Researcher: The target is an SCP2 sterol-binding domain-containing protein from Chloroflexota: MPIPDTAKEIIEAMPRAFQPEKAQGLRATYQLELSGEGGGTWVMEIADGRCQVREGRADAPDGTLTMAASDYVALAKGELDVMGAFMSGRIQFQGDLGLAAKLPSLFKR

The starting antibody Fv, numbered sequentially along each chain, is: VH: EVQLVESGGGLVQPGGSLRLSCAASGFTFSDAIMNWVRQAPGKGLEWVSWISNEGDLAYYADSVKGRFTISRDNAKNSLSLQMNSLRDEDTAVYYCARIDIESTRGGLDVWGQGTTVTVSS VL: DIQMTQSPSSVSASVGDRVTITCRASQGIGIYVAWYQQKPGKAPKFLIYATSNLQSGVPSRFSGSGSGTDFTLTISSLQPEDFATYYCLQEYVIPLTFGGGTKVEIK

Folding the sequences together gives this model.
Amino acid sequence: MPIPDTAKEIIEAMPRAFQPEKAQGLRATYQLELSGEGGGTWVMEIADGRCQVREGRADAPDGTLTMAASDYVALAKGELDVMGAFMSGRIQFQGDLGLAAKLPSLFKR
Amino acid sequence: EVQLVESGGGLVQPGGSLRLSCAASGFTFSDAIMNWVRQAPGKGLEWVSWISNEGDLAYYADSVKGRFTISRDNAKNSLSLQMNSLRDEDTAVYYCARIDIESTRGGLDVWGQGTTVTVSS
Amino acid sequence: DIQMTQSPSSVSASVGDRVTITCRASQGIGIYVAWYQQKPGKAPKFLIYATSNLQSGVPSRFSGSGSGTDFTLTISSLQPEDFATYYCLQEYVIPLTFGGGTKVEIK
């Protein structure tokens, strides 16, 4: 199945890729900060087995993911060395580190 | 009871290698982010490395990046630290410690007793 | 990387004294500070998480406060078992960083 070519399309598709069975009891607000061309800010809210996304900023997110929009697209397409990007600071997470650890399992792929 | 037990410390020459292990019991190991923290003789605590609960993300302090490798085997409830190209400044007591991802509290809440690594010629 | 500047490096105190230890972060870290107690030859003991929440089993004479860049651990009435070295830890962003430690010793 083709992965969308833009960060916006990928983020808007995330609720459809969400795995509610991996998120039992989880209530969390993630702030996404994507830089560069095609970038922007999005909020992802997870609660009651549902995932919703919107453009904008949360007042008090539980965690903030920061990276280039181009790296986010590469990540979604399986073309990014995730561990290397994390170690070099190309992917940054601030806030509740347990939520950082949970994030990969919440979505198919 | 929740318990972490380190092993594998010893005396090694500069440039040598050593593998540390940490055995976990009394909790669901795959619910924990695992960490290595070290303390040189008479010095403070220094965070060394972190591995996610599934083992798919890891991060290292700049002082060890490229020389140390953190890994875990969730089927065996074990954490490892492979240490290569050891230097005098790596001499320390090495602790494993956990962050429970199912807790809202955060923090390195459970520590092992430590294992001593001495790098000396 | 976030530096945690802990002060004082040591304090001499008597049983019953109020002891205050501070940590300052090199940038804002919200409330993501933990505090640890360490006695010689032992692993650190977890005291406080998220600035002000006491870990189960920690005596109520310990308290934490602060936000942003400035954080404080207070022991309201020092007991004999409290003579130890104390460390703050920021858990806001990786790499995790400890303060340099504060040794609380008998006057």

Modeller: All structures and outcomes here come from computer predictions, not from measurement.

Researcher: Do light-chain E91R, V93L and L96V together improve on the starting design's affinity?

Modeller: No, predicted affinity is far poorer. Beforehand, light-chain V93 rests against target Q94, light-chain E91 grazes target G95 and L97, and light-chain L96 also grazes that leucine. The variant has no dependable placement on the target, and no single swap can be blamed. The start remains the running best.

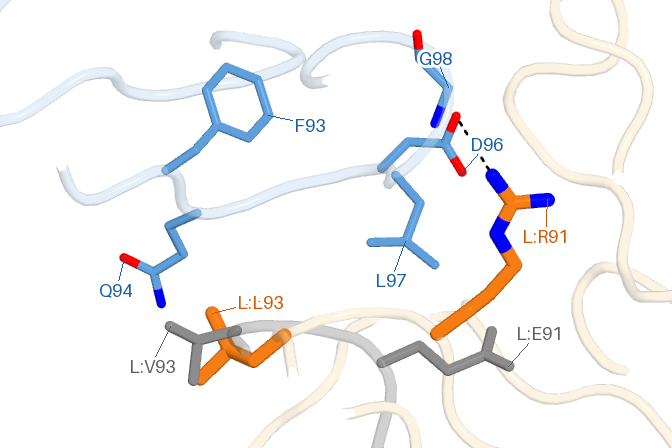
Light-chain E91R and V93L near target F93, Q94 and L97, with old side chains gray, new ones orange and target residues blue. The close-ups each come from a single predicted structure, whose polar contacts are dashed; some don't hold up in repeat predictions, and the text doesn't count them.

Researcher: Does light-chain Y32R weaken the interaction?

Modeller: Yes, the modelled interaction weakens sharply, so tyrosine stays. It lies against target G95 and D96, in a loop. Arginine might seem a natural partner for the aspartate, but no reliable pose emerges. A flat ring may suit the exposed backbone around glycine better than a flexible, charged chain.

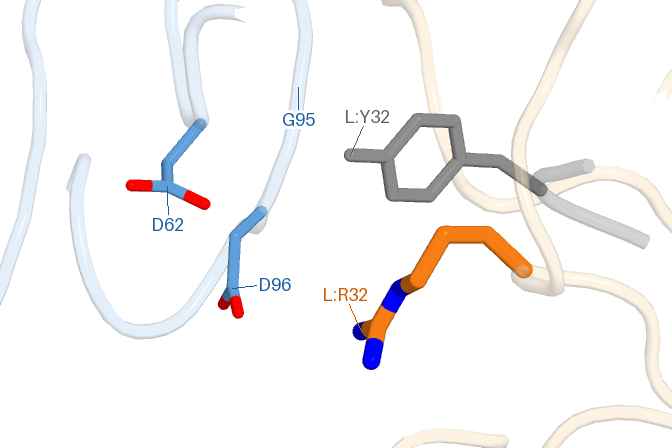
Light-chain Y32R beside target D62, G95 and D96.

Researcher: Briefly, how does heavy-chain I101L change binding?

Modeller: It erodes predicted binding and is dropped. The isoleucine, in CDR-H3, sits against target G98 and K102. Leucine is similarly hydrophobic but branches farther from the backbone, so shape may matter, though its placement is too uncertain to show how.

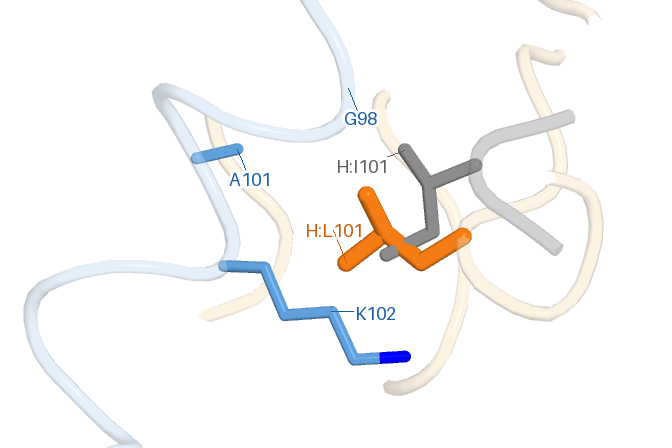
Heavy-chain I101L beside target G98, A101 and K102.

Researcher: Is light-chain Y32T bad news for binding?

Modeller: Yes, computed binding suffers badly, and we keep tyrosine. The variant cannot be placed with confidence. Threonine retains a hydroxyl but is probably too small to cover target G95 and D96. As with arginine, the missing ring is a plausible cause.

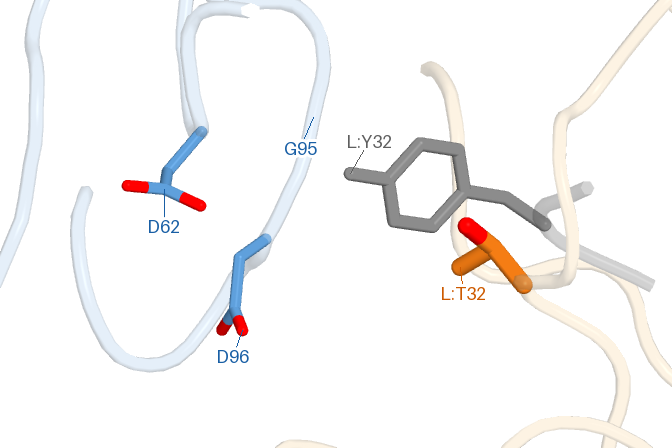
Light-chain Y32T beside target D62, G95 and D96.

Researcher: Would heavy-chain L57W with light-chain Y32Q and V93W disrupt binding?

Modeller: Yes, severely in the prediction, so none is kept. Originally, heavy-chain L57 brushes target V82 and M83, while the light-chain pair covers target Q94 through D96. The new contacts are unresolved. Two bulky tryptophans could crowd the interface, or losing the tyrosine could be enough; this round cannot separate them.

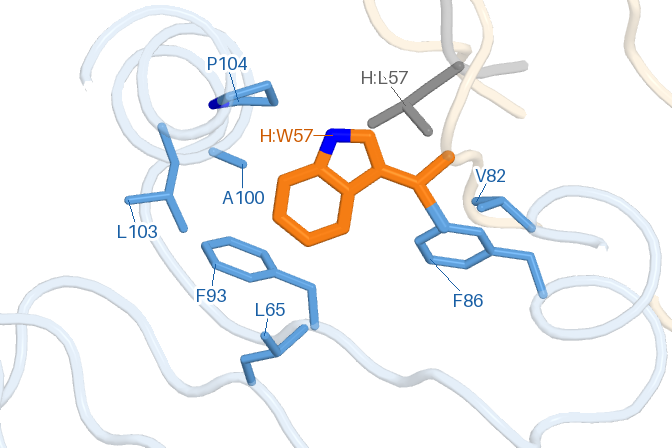
Heavy-chain L57W with target V82, F86 and P104 among the surrounding residues.

Researcher: Does heavy-chain L57F alone give better affinity than the running best?

Modeller: No, expected affinity is much poorer, and leucine stays. Its light contact with target V82 and M83 might suggest room for something larger, yet phenylalanine leaves no convincing pose. Perhaps a rigid ring fits poorly beside these helical residues.

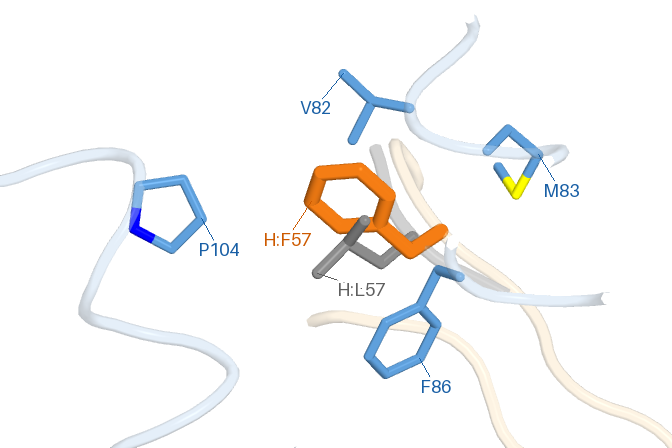
Heavy-chain L57F near target V82, M83 and F86.

Researcher: Does heavy-chain G55V weaken the interaction?

Modeller: Yes, the predicted interaction is far weaker, so glycine is retained. It only skims target M83, and the valine variant has no trustworthy placement. Glycine allows backbone turns that valine resists, so the swap may distort CDR-H2, but the contacts alone don't explain the loss.

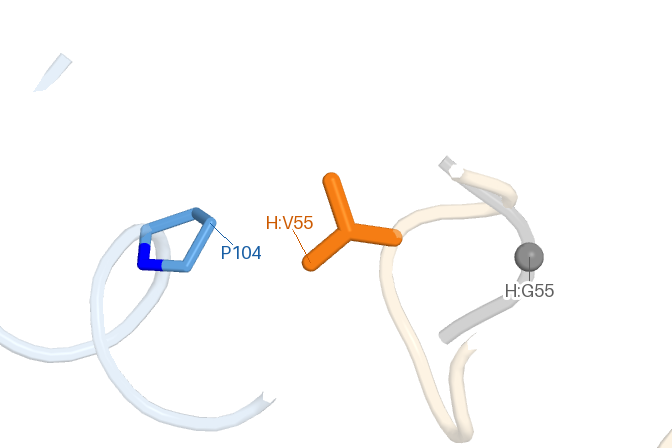
Heavy-chain G55V laid onto the earlier design's pose, with target P104.

Researcher: What do heavy-chain E102Q and light-chain Y32R and I94T do to binding together?

Modeller: They greatly erode modelled binding and are discarded. Glutamine cannot keep the salt bridge from heavy-chain E102 to target K102. Light-chain I94, against target F86 and L97, becomes smaller and more polar. No clear pose results, but light-chain Y32R is very damaging alone, so this says little about the other swaps.

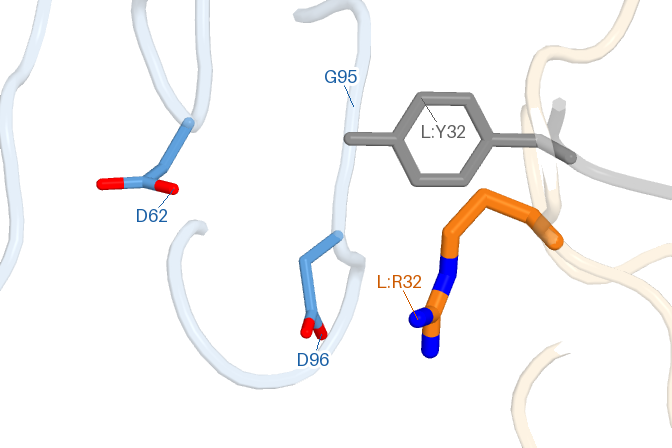
Light-chain Y32R near target D62, G95 and D96.

Researcher: Are heavy-chain S52Y and E102W, plus light-chain Y92S, bad news?

Modeller: Yes, predicted binding suffers heavily, and the running best stands. Heavy-chain S52 has no consistent target contact, but heavy-chain E102 supplies the salt bridge. Light-chain Y92 lies along target Q94 and G95, hydrogen bonding to both. Lost charge, lost packing or added bulk could each matter; the variant's pose is too doubtful to tell.

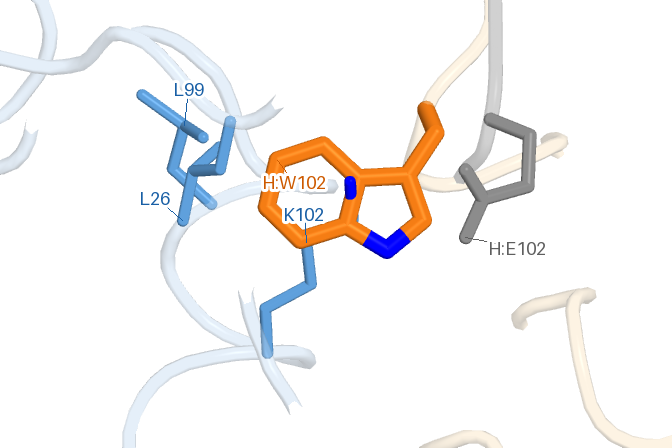
Heavy-chain E102W laid onto the earlier design's pose, with target L26, L99 and K102.

Researcher: Would light-chain I94T by itself disrupt binding?

Modeller: No, computed binding looks undisturbed. Isoleucine meets the hydrophobic target residues F86 and L97, whereas threonine makes no lasting contact. The contacts don't explain why that costs so little. With nothing gained, isoleucine stays.

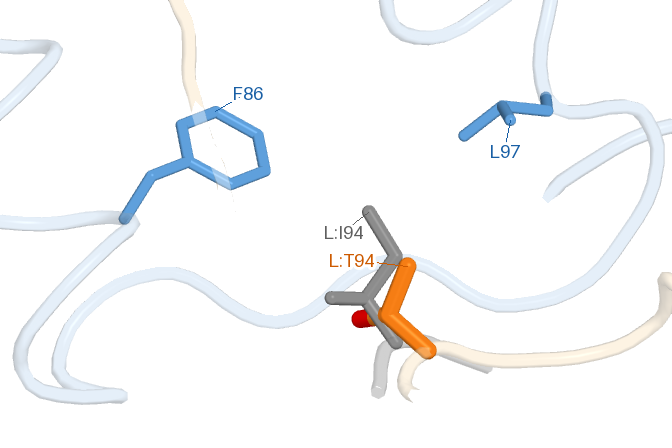
Light-chain I94T beside target F86 and L97.

Researcher: Does heavy-chain L57G improve affinity over the running best?

Modeller: No, predicted affinity is far poorer, so the swap is dropped. Glycine removes the side chain bordering target V82 and M83, and the pose becomes uncertain. Since phenylalanine also fares badly, leucine may offer a size and shape that support the loop without crowding it.

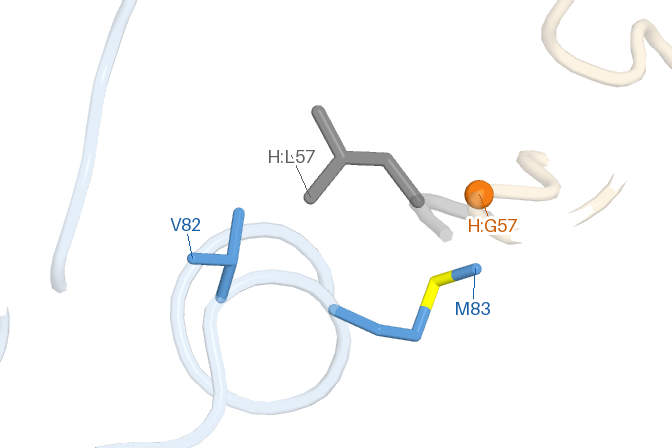
Heavy-chain L57G beside target V82 and M83.

Researcher: Does heavy-chain Y59F weaken the interaction?

Modeller: No, the modelled interaction is essentially unaffected. Tyrosine contacts target F86 and M87, while phenylalanine keeps only F86. Elsewhere, heavy-chain I33 loses target L97 and heavy-chain I101 loses target G98. The hydroxyl seems dispensable while the rings still meet, but the swap isn't carried forward.

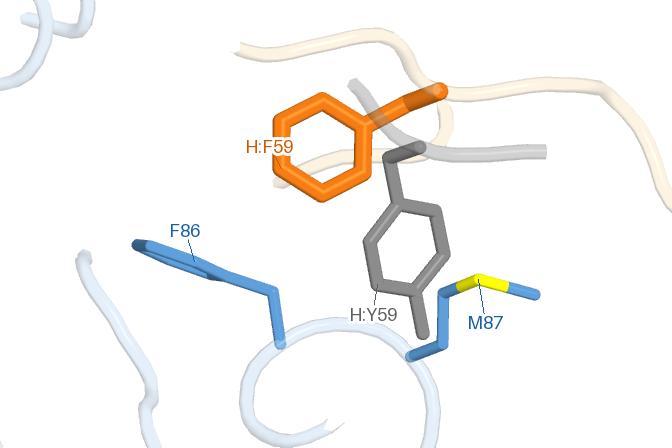
Heavy-chain Y59F beside target F86 and M87.

Researcher: How does heavy-chain A58I change binding?

Modeller: It boosts predicted binding and gives a new running best. Alanine reaches only target M83; isoleucine reaches M87 too. Flexible, nonpolar methionines can mould around a larger hydrocarbon side chain, which probably helps. Heavy-chain I101 also gains a backbone hydrogen bond to target K102, although heavy-chain I33 loses contact with target L97.

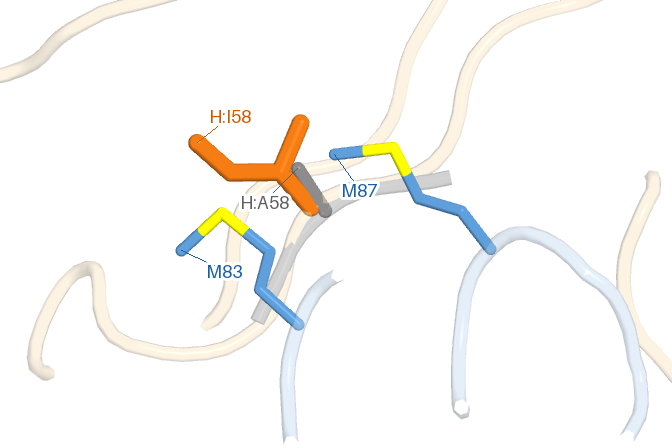
Heavy-chain A58I beside target M83 and M87.

Researcher: Frankly, is light-chain Y92N bad news for binding?

Modeller: No, the prediction is neutral. Asparagine gives up tyrosine's packing against target Q94 and G95 and its hydrogen bond to Q94. It keeps the backbone-to-backbone bond with target G95 and adds another hydrogen bond to that backbone, which may compensate. The running best keeps tyrosine.

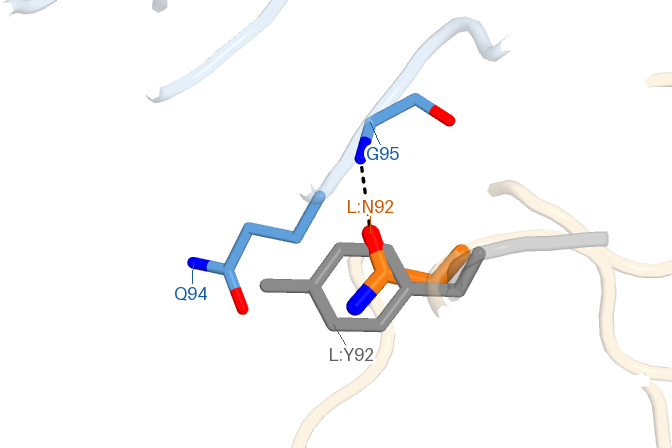
Light-chain Y92N beside target Q94 and G95.

Researcher: Would heavy-chain S103V and T104P with light-chain E91L disrupt binding?

Modeller: No, they greatly enhance predicted binding, and all three join the running best. Heavy-chain position 103 has no stable target contact before or after. Heavy-chain P104 now brushes target D96, and heavy-chain R105 gains a backbone hydrogen bond to that aspartate. Light-chain L91 grazes target G95 and L97, just as glutamate does.

Proline may steady CDR-H3, and leucine may avoid the cost of burying a charge near target L97, but this round isolates neither effect.

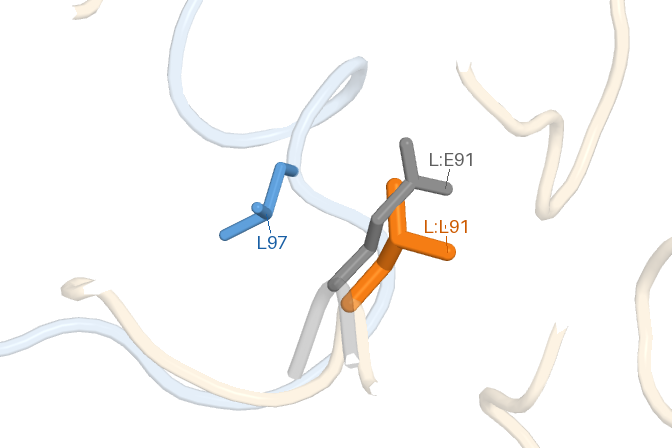
Light-chain E91L beside target L97.

Researcher: Does light-chain I94L give better affinity than that running best?

Modeller: Yes, expected affinity is better, and the swap is kept. By this point the isoleucine rests only on target L97, while leucine meets both F86 and L97. Its different branching probably spans that hydrophobic patch better, even though heavy-chain I101 loses its contact with target G98.

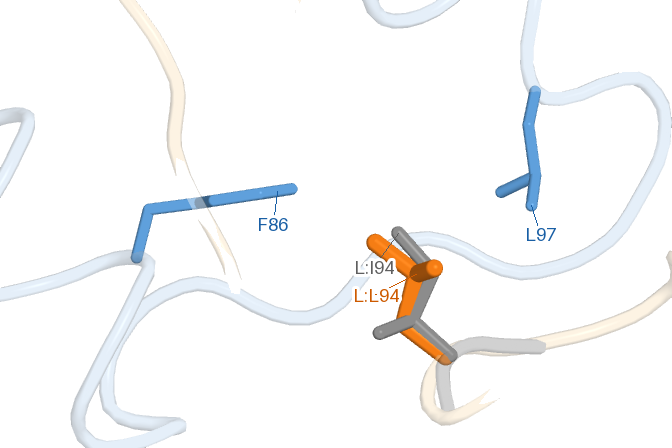
Light-chain I94L beside target F86 and L97.

Researcher: Does heavy-chain I101P weaken the interaction?

Modeller: No, the computed interaction is about the same. Isoleucine presses against target K102 and makes a backbone hydrogen bond to it. Proline loses both and settles against target G98 instead. That contact, or a stiffer loop, may offset the loss. Isoleucine is retained.

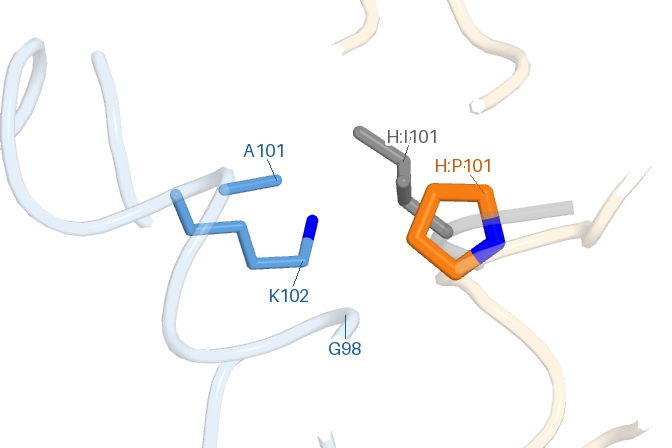
Heavy-chain I101P beside target G98, A101 and K102.

Researcher: How does light-chain V93T change binding?

Modeller: It leaves predicted binding as is, so valine stays. The similarly shaped threonine exchanges valine's packing against target Q94 for a hydrogen bond to the backbone of target F93, apparently an even trade along that strand.

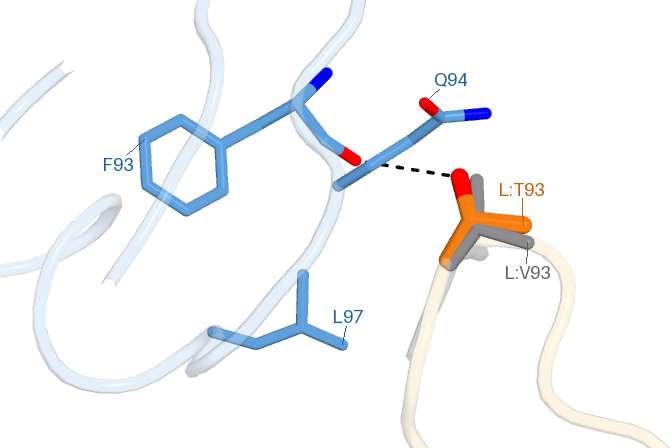
Light-chain V93T near target F93, Q94 and L97.

Researcher: Which design is best overall?

Modeller: The one carrying heavy-chain A58I, S103V and T104P with light-chain E91L and I94L, which is predicted to bind far better than the start: VH: EVQLVESGGGLVQPGGSLRLSCAASGFTFSDAIMNWVRQAPGKGLEWVSWISNEGDLIYYADSVKGRFTISRDNAKNSLSLQMNSLRDEDTAVYYCARIDIEVPRGGLDVWGQGTTVTVSS VL: DIQMTQSPSSVSASVGDRVTITCRASQGIGIYVAWYQQKPGKAPKFLIYATSNLQSGVPSRFSGSGSGTDFTLTISSLQPEDFATYYCLQLYVLPLTFGGGTKVEIK

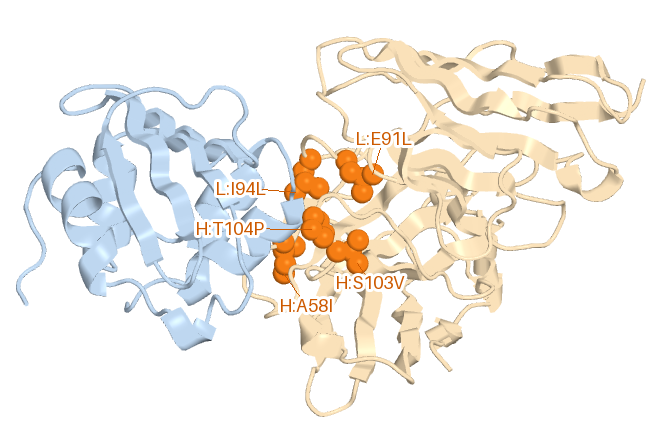
The whole final complex, with the target pale blue, the binder pale orange and side chains that differ from the start as orange spheres.

Researcher: What does this target want from a binder?

Modeller: The predictions favor well-fitted hydrophobic cover for target M83, F86, M87 and L97. Heavy-chain W50, L57, I58, Y59 and Y60 supply it with light-chain L94, while heavy-chain I33 meets target A101. The clearest individual gains come from isoleucine at heavy-chain 58 and leucine at light-chain 94, each reaching across neighbouring nonpolar side chains.

Along target Q94 through D96, they favor tyrosine at light-chain 32, which also hydrogen bonds to the backbone of target D62 in the final design. Light-chain Y92 and heavy-chain R105 add backbone hydrogen bonds along that stretch. Heavy-chain V103 and P104 with light-chain L91 are favored as a set. Target K102 is held by heavy-chain I101 and the acidic E102, though the salt bridge is never tested alone.

Phenylalanine at heavy-chain 59, proline at heavy-chain 101, asparagine at light-chain 92 and threonine at light-chain 93 are tolerated without benefit. The predictions argue against arginine or threonine at light-chain 32, valine at heavy-chain 55, leucine at heavy-chain 101, and either phenylalanine or glycine at heavy-chain 57, where even a faint starting contact goes with a strong preference for leucine.